Engineer: The target is a DUF4440 domain-containing protein from Actinomycetes.

Target sequence: MPDAHGEPAEFVLVEELPADGVLSNPMPAVRQIPLPIALALEPGSTGRVSAMEIPHVEDLADHTADEAAIRAIIADTEQAFNTGDAELFVEHMAANASGVGVTGVELAGRAATLEASRVAFAGPLKGQRARYEVAGITFVRPDVALARKHAWAVDEAGELVDVGHAMTALYVLTKEQGRWWVVARQNTLVG

Starting binder: MSERDRKAAESIIEMYREARRKNGKNSPEVRNELFSLLKFYLYFVPGSFDPDFVDYVRERIDRD

Co-folded model of the target and the binder:
Amino acid sequence: MPDAHGEPAEFVLVEELPADGVLSNPMPAVRQIPLPIALALEPGSTGRVSAMEIPHVEDLADHTADEAAIRAIIADTEQAFNTGDAELFVEHMAANASGVGVTGVELAGRAATLEASRVAFAGPLKGQRARYEVAGITFVRPDVALARKHAWAVDEAGELVDVGHAMTALYVLTKEQGRWWVVARQNTLVG
Amino acid sequence: MSERDRKAAESIIEMYREARRKNGKNSPEVRNELFSLLKFYLYFVPGSFDPDFVDYVRERIDRD
């Protein structure tokens, strides 16, 4: 948080927390989506029913080095959480990166996330450990990637401390001048 | 509540009480400190979350 010379302009708890710590009503049941909406239009067909194609969005270049870099970014965030290292936790965040936690709490910006990490790691998160696993990485442009991460609470021996729920996160990353940066993160409880 | 969540709640309560001693019970700084502590823990919590967490903290602070 800024010192006595300034108030954090953008760091405001958007709303008072709900009494139970949950920000919204339970999600409605997901409707089963009918099997394929796009009926069999042959490639190159000029059928009278449609001229629009639903794209398959995937960059097909060799991303072996990019995947390794993104996995290292997520490994750094795991190490940062487990050692209480706030600087490492934000090392790979763009200046304007934002994150939304599992309860809907938003942190807007690298600087705000750094301050939050310092406070949280020094207090309520002290001594907590997690295991992260990258579930998949999709490159939607040569320089834009989506990474899915699973996270669990573990003890000092690395064993799960909770049964049942895990957390998943979606990371949006961009490559700028040869380096990948996190620009957005959305966390969701999996239950 | 899990032992993890209970320990985090007690840390938040302790940090809030320290802020209260330094700044006075009804100061905006004390309220902002509590909201920040709750916000940051709830942002970072890995795995399960106990819906009674906020009530646990509130009950103990209200007793002061």
């Amino acid at each position: 948080m800024p010192d006595a010379h300034g108030e954090p302009a953008e760091f405001v708890l958007v709303e008072e927390l709900p009494a139970d710590g949950v920000l919204s009503n339970p999600m409605p049941a997901v409707r089963q989506i009918p099997l394929p909406i796009a009926l069999a239009l042959e490639p190159g067909s000029t059928g009278r029913v449609s001229a629009m194609e639903i794209p398959h969005v995937e960059d097909l270049a060799d991303h072996t080095a990019d995947e390794a870099a993104i996995r290292a970014i997520i490994a750094d965030t795991e190490q940062a959480f487990n050692t209480g290292d706030a600087e490492l936790f934000v090392e790979h965040m763009a200046a304007n990166a934002s994150g939304v936690g599992v309860t809907g709490v938003e942190l807007a910006g690298r600087a705000a996330t750094l301050e939050a990490s310092r406070v949280a790691f020094a207090g309520p998160l002290k001594g907590q450990r997690a295991r992260y696993e990258v579930a998949g990485i999709t490159f939607v442009r040569p320089d834009v990637a989506l990474a899915r991460k699973h996270a669990w609470a573990v003890d000092e021996a690395g064993e799960l401390v909770d049964v049942g729920h895990a957390m998943t996160a979606l990371y949006v990353l961009t490559k700028e001048q040869g380096r990948w940066w996190v620009v957005a993160r959305q966390n969701t409880l999996v239950g | 509540m899990s032992e993890r969540d209970r320990k985090a709640a007690e840390s938040i309560i302790e940090m809030y009480r320290e802020a209260r001693r330094k700044n006075g019970k009804n100061s905006p700084e004390v309220r902002n400190e509590l909201f920040s502590l709750l916000k940051f823990y709830l942002y970072f919590v890995p795995g399960s979350f106990d819906p009674d967490f906020v009530d646990y903290v509130r009950e103990r602070i209200d007793r002061d």

Analyst: All structures and binding outcomes here are computed predictions, and none has been measured.

Engineer: What does S11T do? The binder's S11, in helix 1, grazes the target's G123 and P124.

Analyst: The modelled interface improves, making this candidate the incumbent. T11 rests more firmly against both loop residues, plausibly through its extra methyl group. The binder's G47 also gains a backbone hydrogen bond to target H165.

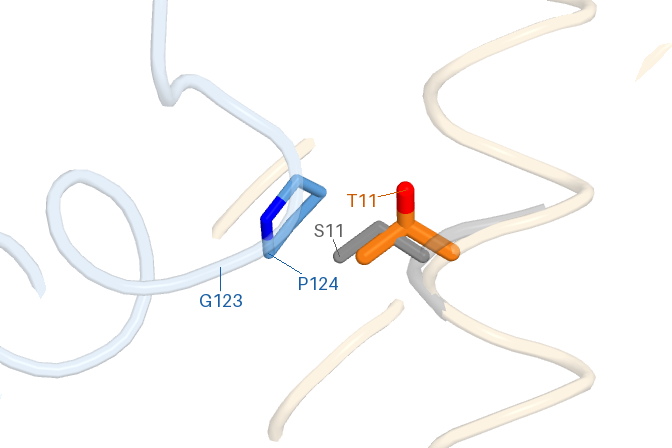
S11T beside target G123 and P124, with the old side chain gray, the new one orange and target residues blue. These views use one predicted model apiece and draw its polar contacts as dashes; a bond that most other predictions lack is treated as absent in the text.

Engineer: And R31K with L38E, in helix 2? R31 brushes target G6, while L38 has no consistent contact.

Analyst: The prediction is about level, so the incumbent stays. Neither new residue holds a contact. The binder shifts and loses hydrogen bonds from its R4 and L42, apparently at little net cost.

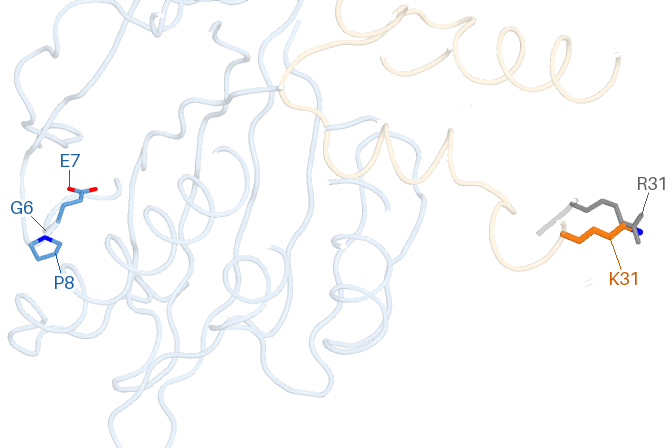
R31K with target G6, E7 and P8.

Engineer: How about K39R? That helix 2 lysine lies against target V105.

Analyst: It ties by the score and is not kept. R39 retains that contact and hydrogen-bonds to the target's E106 backbone, while the bond to H165 disappears. Either long, basic side chain seems to fit.

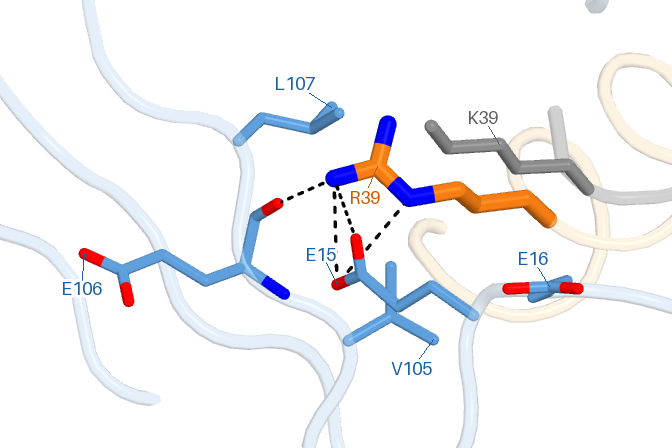
K39R near target V105, E106 and L107.

Engineer: What about R4Q with S48L? In helix 1, R4 meets target Q128 and V163 and hydrogen-bonds to the backbone of R129 and V154. S48, in a loop, has no stable contact.

Analyst: This candidate comes out behind in the prediction. The pose moves, Q4 keeps the packing without either hydrogen bond, and L48 only skims target T103 and H165. Glutamine may lack arginine's reach, though either substitution could be responsible.

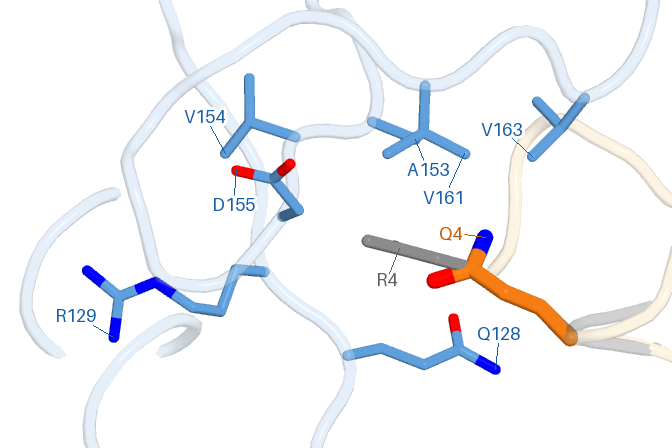
R4Q with target Q128, R129, V154 and V163.

Engineer: Take S2T with F44R. S2, near the binder's N-terminus, touches target V163. F44, in helix 2, nestles among target F89, A116, S117, A120, F121 and L125.

Analyst: The modelled interface deteriorates sharply, and the binder can no longer be placed reliably. Putting a charge into that largely hydrophobic pocket is the likely cause, although S2T is not tested alone.

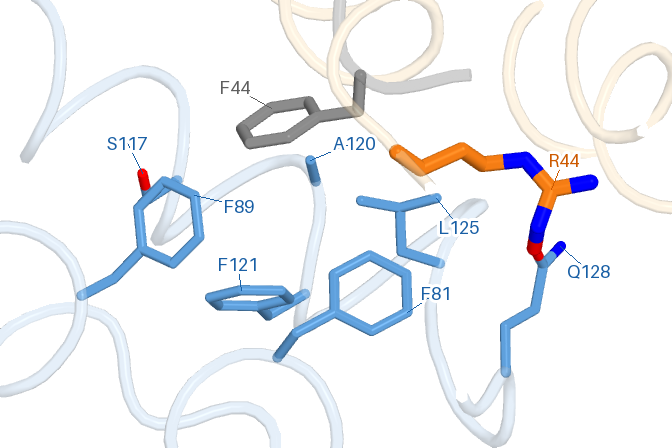
F44R with target F81, F89, F121 and L125.

Engineer: Suppose R4Q is paired with Y43T. Besides R4's contacts, that involves Y43 in helix 2, which lies across target G99, V100, G101, V105 and L107.

Analyst: The pair is inferior by the score. Q4 again lacks arginine's hydrogen bonds. In a shifted pose, T43 gains a backbone hydrogen bond to target N187 but misses V105 and L107. Threonine is probably too small to cover these strands, but the two effects cannot be separated.

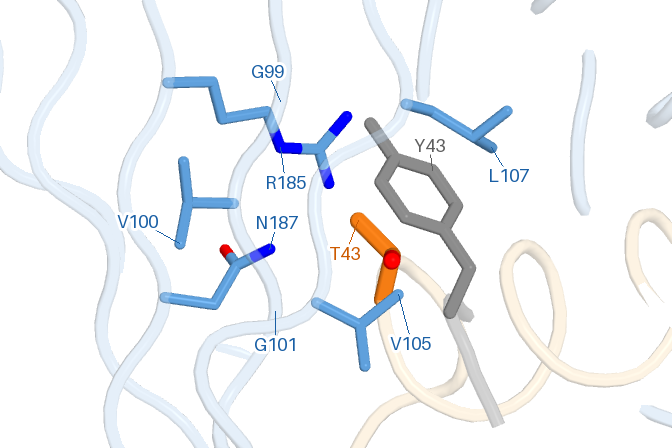
Y43T with target G99, V100, G101, V105, L107 and N187.

Engineer: What happens with N26S, at a binder loop position with no regular target contact?

Analyst: It falls behind in the prediction. S26 makes no steady contact either, yet the binder's R4 and L42 each lose a hydrogen bond, and its Y43 leaves target V105. Any effect is presumably indirect, perhaps through the loop's shape.

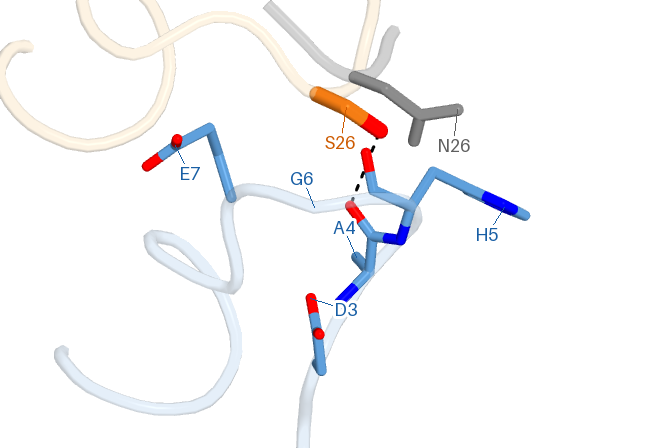
N26S with target D3, A4, H5, G6 and E7.

Engineer: And L37V? This helix 2 leucine lightly touches target V119 and P124.

Analyst: The modelled interface deteriorates. V37 settles against P124, but the binder moves, losing the L42 hydrogen bond to target T103 and the Y43 contact with target V105. Valine is shorter and less suited to helices, which may disturb the neighbouring residues.

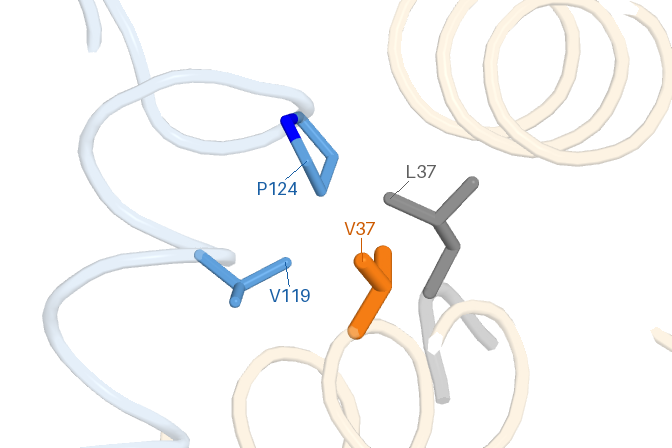
L37V beside target V119 and P124.

Engineer: Consider S2N with F49Y. S2 sits against target V163, and F49, in the loop after helix 2, against target T103.

Analyst: This candidate is superior by the score, and both substitutions join the incumbent. N2 stays on V163, while Y49 touches target L189 as well as T103. That broader contact may offset the lost hydrogen bonds to target R129 and H165, but neither substitution can be credited alone.

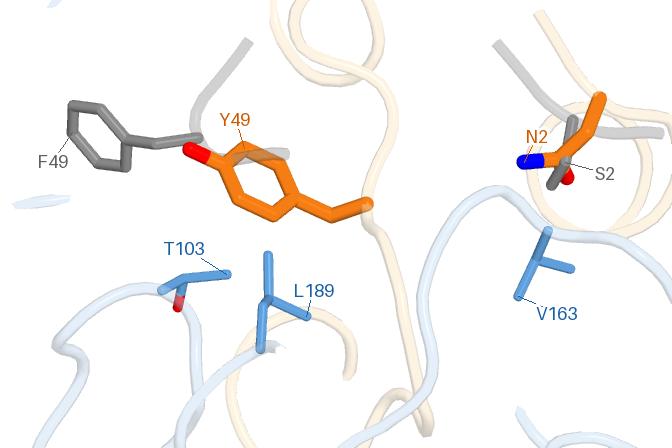
F49Y and S2N with target T103, V163 and L189, the old binder overlaid on the new pose.

Engineer: How do Y43F and F44L fare together? Y43 covers the target strands from G99 to L107, and F44 fills the pocket around target F89 and L125.

Analyst: They come out behind in the prediction, with a shifted pose. F43 reaches target R185 and N187 but loses V105. L44 touches target F81, F89 and F121, giving up A116, S117, A120 and L125. Leucine may underfill the pocket, and the missing tyrosine hydroxyl could also matter.

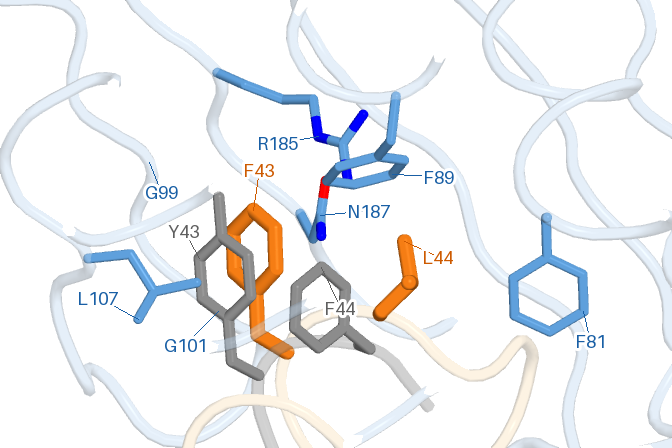
Y43F and F44L with target F81, F89, G99, G101, L107, R185 and N187.

Engineer: What about F44W alone, replacing the phenylalanine in that same pocket?

Analyst: It is far inferior by the score. W44 meets target F89, L107 and L125 but loses A116, S117, A120 and F121, and the binder's Y43 slips off target V105. The larger ring probably cannot seat properly. Together with the arginine and leucine candidates, this suggests a pocket selective for shape as well as hydrophobicity.

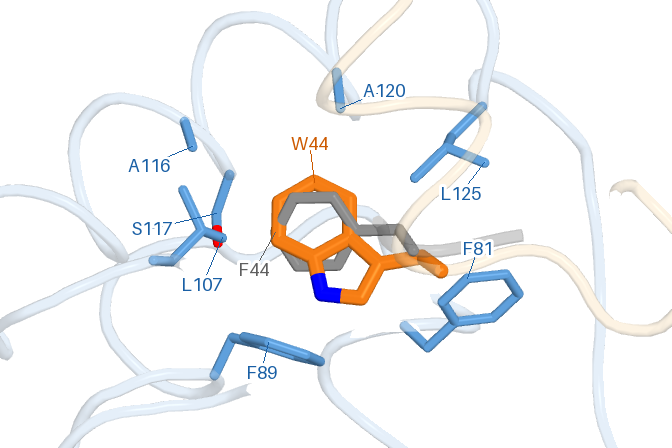
F44W with target F89, L107, A116, S117, A120 and L125.

Engineer: Take M15Q with F35N. M15, in helix 1, touches target G123, while F35, in helix 2, has no persistent contact in the incumbent.

Analyst: The modelled interface improves, and both are carried forward. Q15 grazes target G123 and P124, and N35 grazes L13 and V14. As the pose shifts, the binder's N2 hydrogen-bonds to the target backbone at V163, and its R4 at R129 and V154, though its Y49 leaves T103. Polar residues may suit these edge positions, but their separate contributions are unknown.

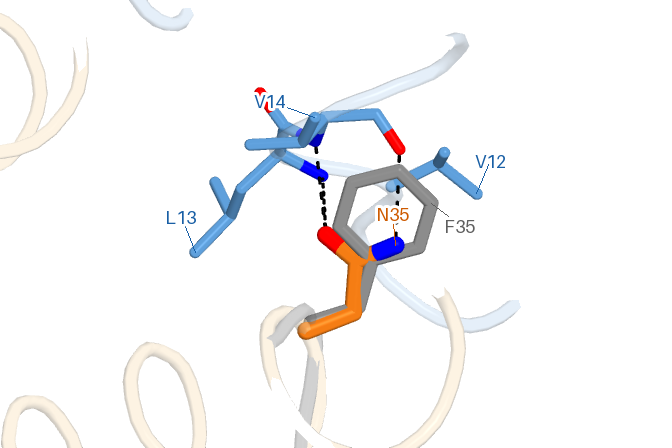
F35N with target V12, L13 and V14, the old binder overlaid on the new pose.

Engineer: And V30W, where the helix 2 valine has no steady target contact?

Analyst: It comes out far behind in the prediction. W30 gains no lasting contact, the pose changes, and the binder loses L42's hydrogen bond to target T103 and F44's contact with target F121. The bulky ring may disrupt the binder's own packing.

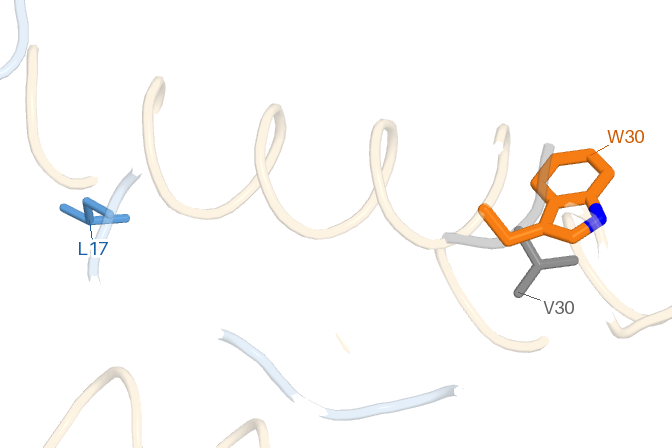
V30W with target L17.

Engineer: What of R20S with V30F? Neither R20, in helix 1, nor V30 consistently touches the target.

Analyst: The modelled interface deteriorates severely. Both positions still lack steady contacts, and the shifted binder loses hydrogen bonds from its N2, R4 and L42. R20S may contribute, but the resemblance to V30W suggests that position 30 tolerates large aromatics poorly.

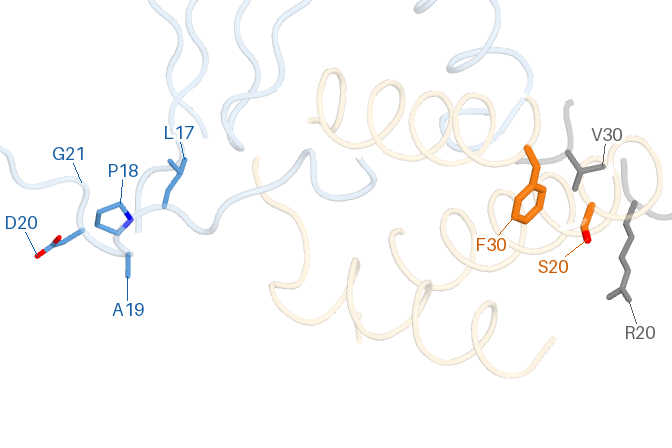
R20S and V30F with target L17, P18, A19, D20 and G21.

Engineer: How does V45M do? This binder loop valine brushes target V102 and T103.

Analyst: The prediction hardly changes, so valine stays. The pose shifts and M45 reaches target F81 and L125, apparently trading one contact patch for another.

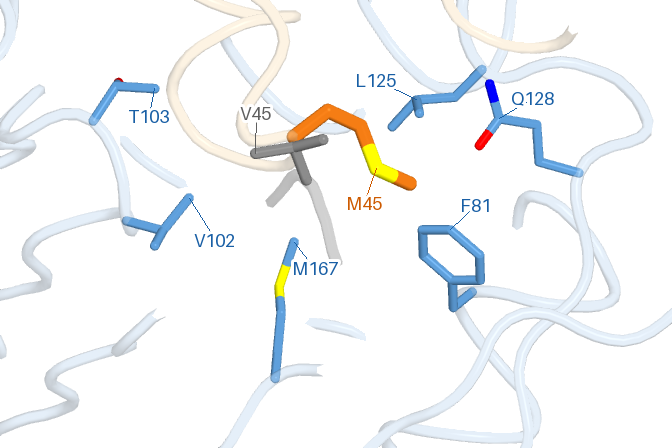
V45M with target F81, V102, T103 and L125.

Engineer: And D62M, in helix 3, where the aspartate has no stable target contact?

Analyst: It comes out ahead in the prediction and is kept. M62 has no stable contact either, so the contacts leave the gain unexplained. Methionine might favor the helix more than aspartate does.

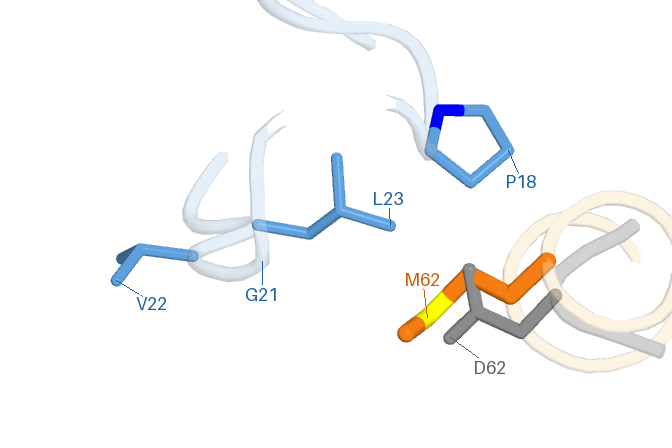
D62M with target P18, G21, V22 and L23.

Engineer: Which design is best overall?

Analyst: That candidate, which carries S2N, S11T, M15Q, F35N, F49Y and D62M. It is far superior to the start by the score, and its interface is predicted with confidence.

Final binder: MNERDRKAAETIIEQYREARRKNGKNSPEVRNELNSLLKFYLYFVPGSYDPDFVDYVRERIMRD

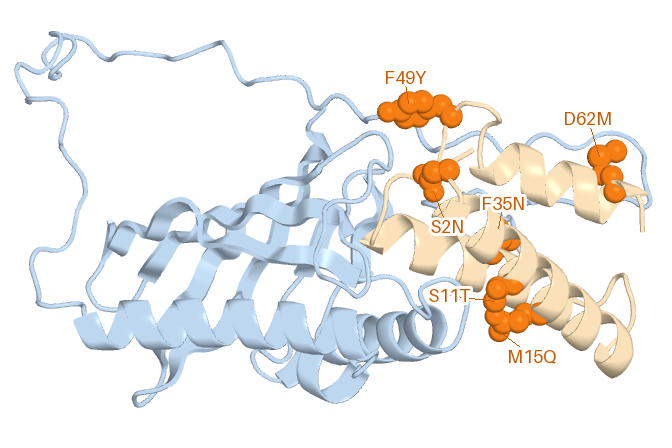
The final complex, with the target pale blue, the binder pale orange and side chains that differ from the start as orange spheres.

Engineer: So what does this target want from a binder?

Analyst: The predictions favor an aromatic centre on binder helix 2. Phenylalanine at 44 fits the pocket of target F81, F89, A120, F121 and L125, and tyrosine at 43 covers the strands around G99 and V105. Alongside, the binder's F40 meets the target helix at A116 and V119, its Y41 hydrogen-bonds to Q128, and its L42 backbone bonds to T103, though these three positions are never varied. Lysine or arginine serves at 39.

On helix 1, they favor threonine at 11 against target G123 and P124, and probably arginine at 4 to reach the target backbone. Polar residues at binder positions 15 and 35 are favored as a pair.

They disfavor tryptophan at 44, and probably charge or a smaller side chain there or a small residue at 43. They also argue against valine at 37, serine at 26 and bulky aromatics at 30, so even binder positions with little or no target contact need care.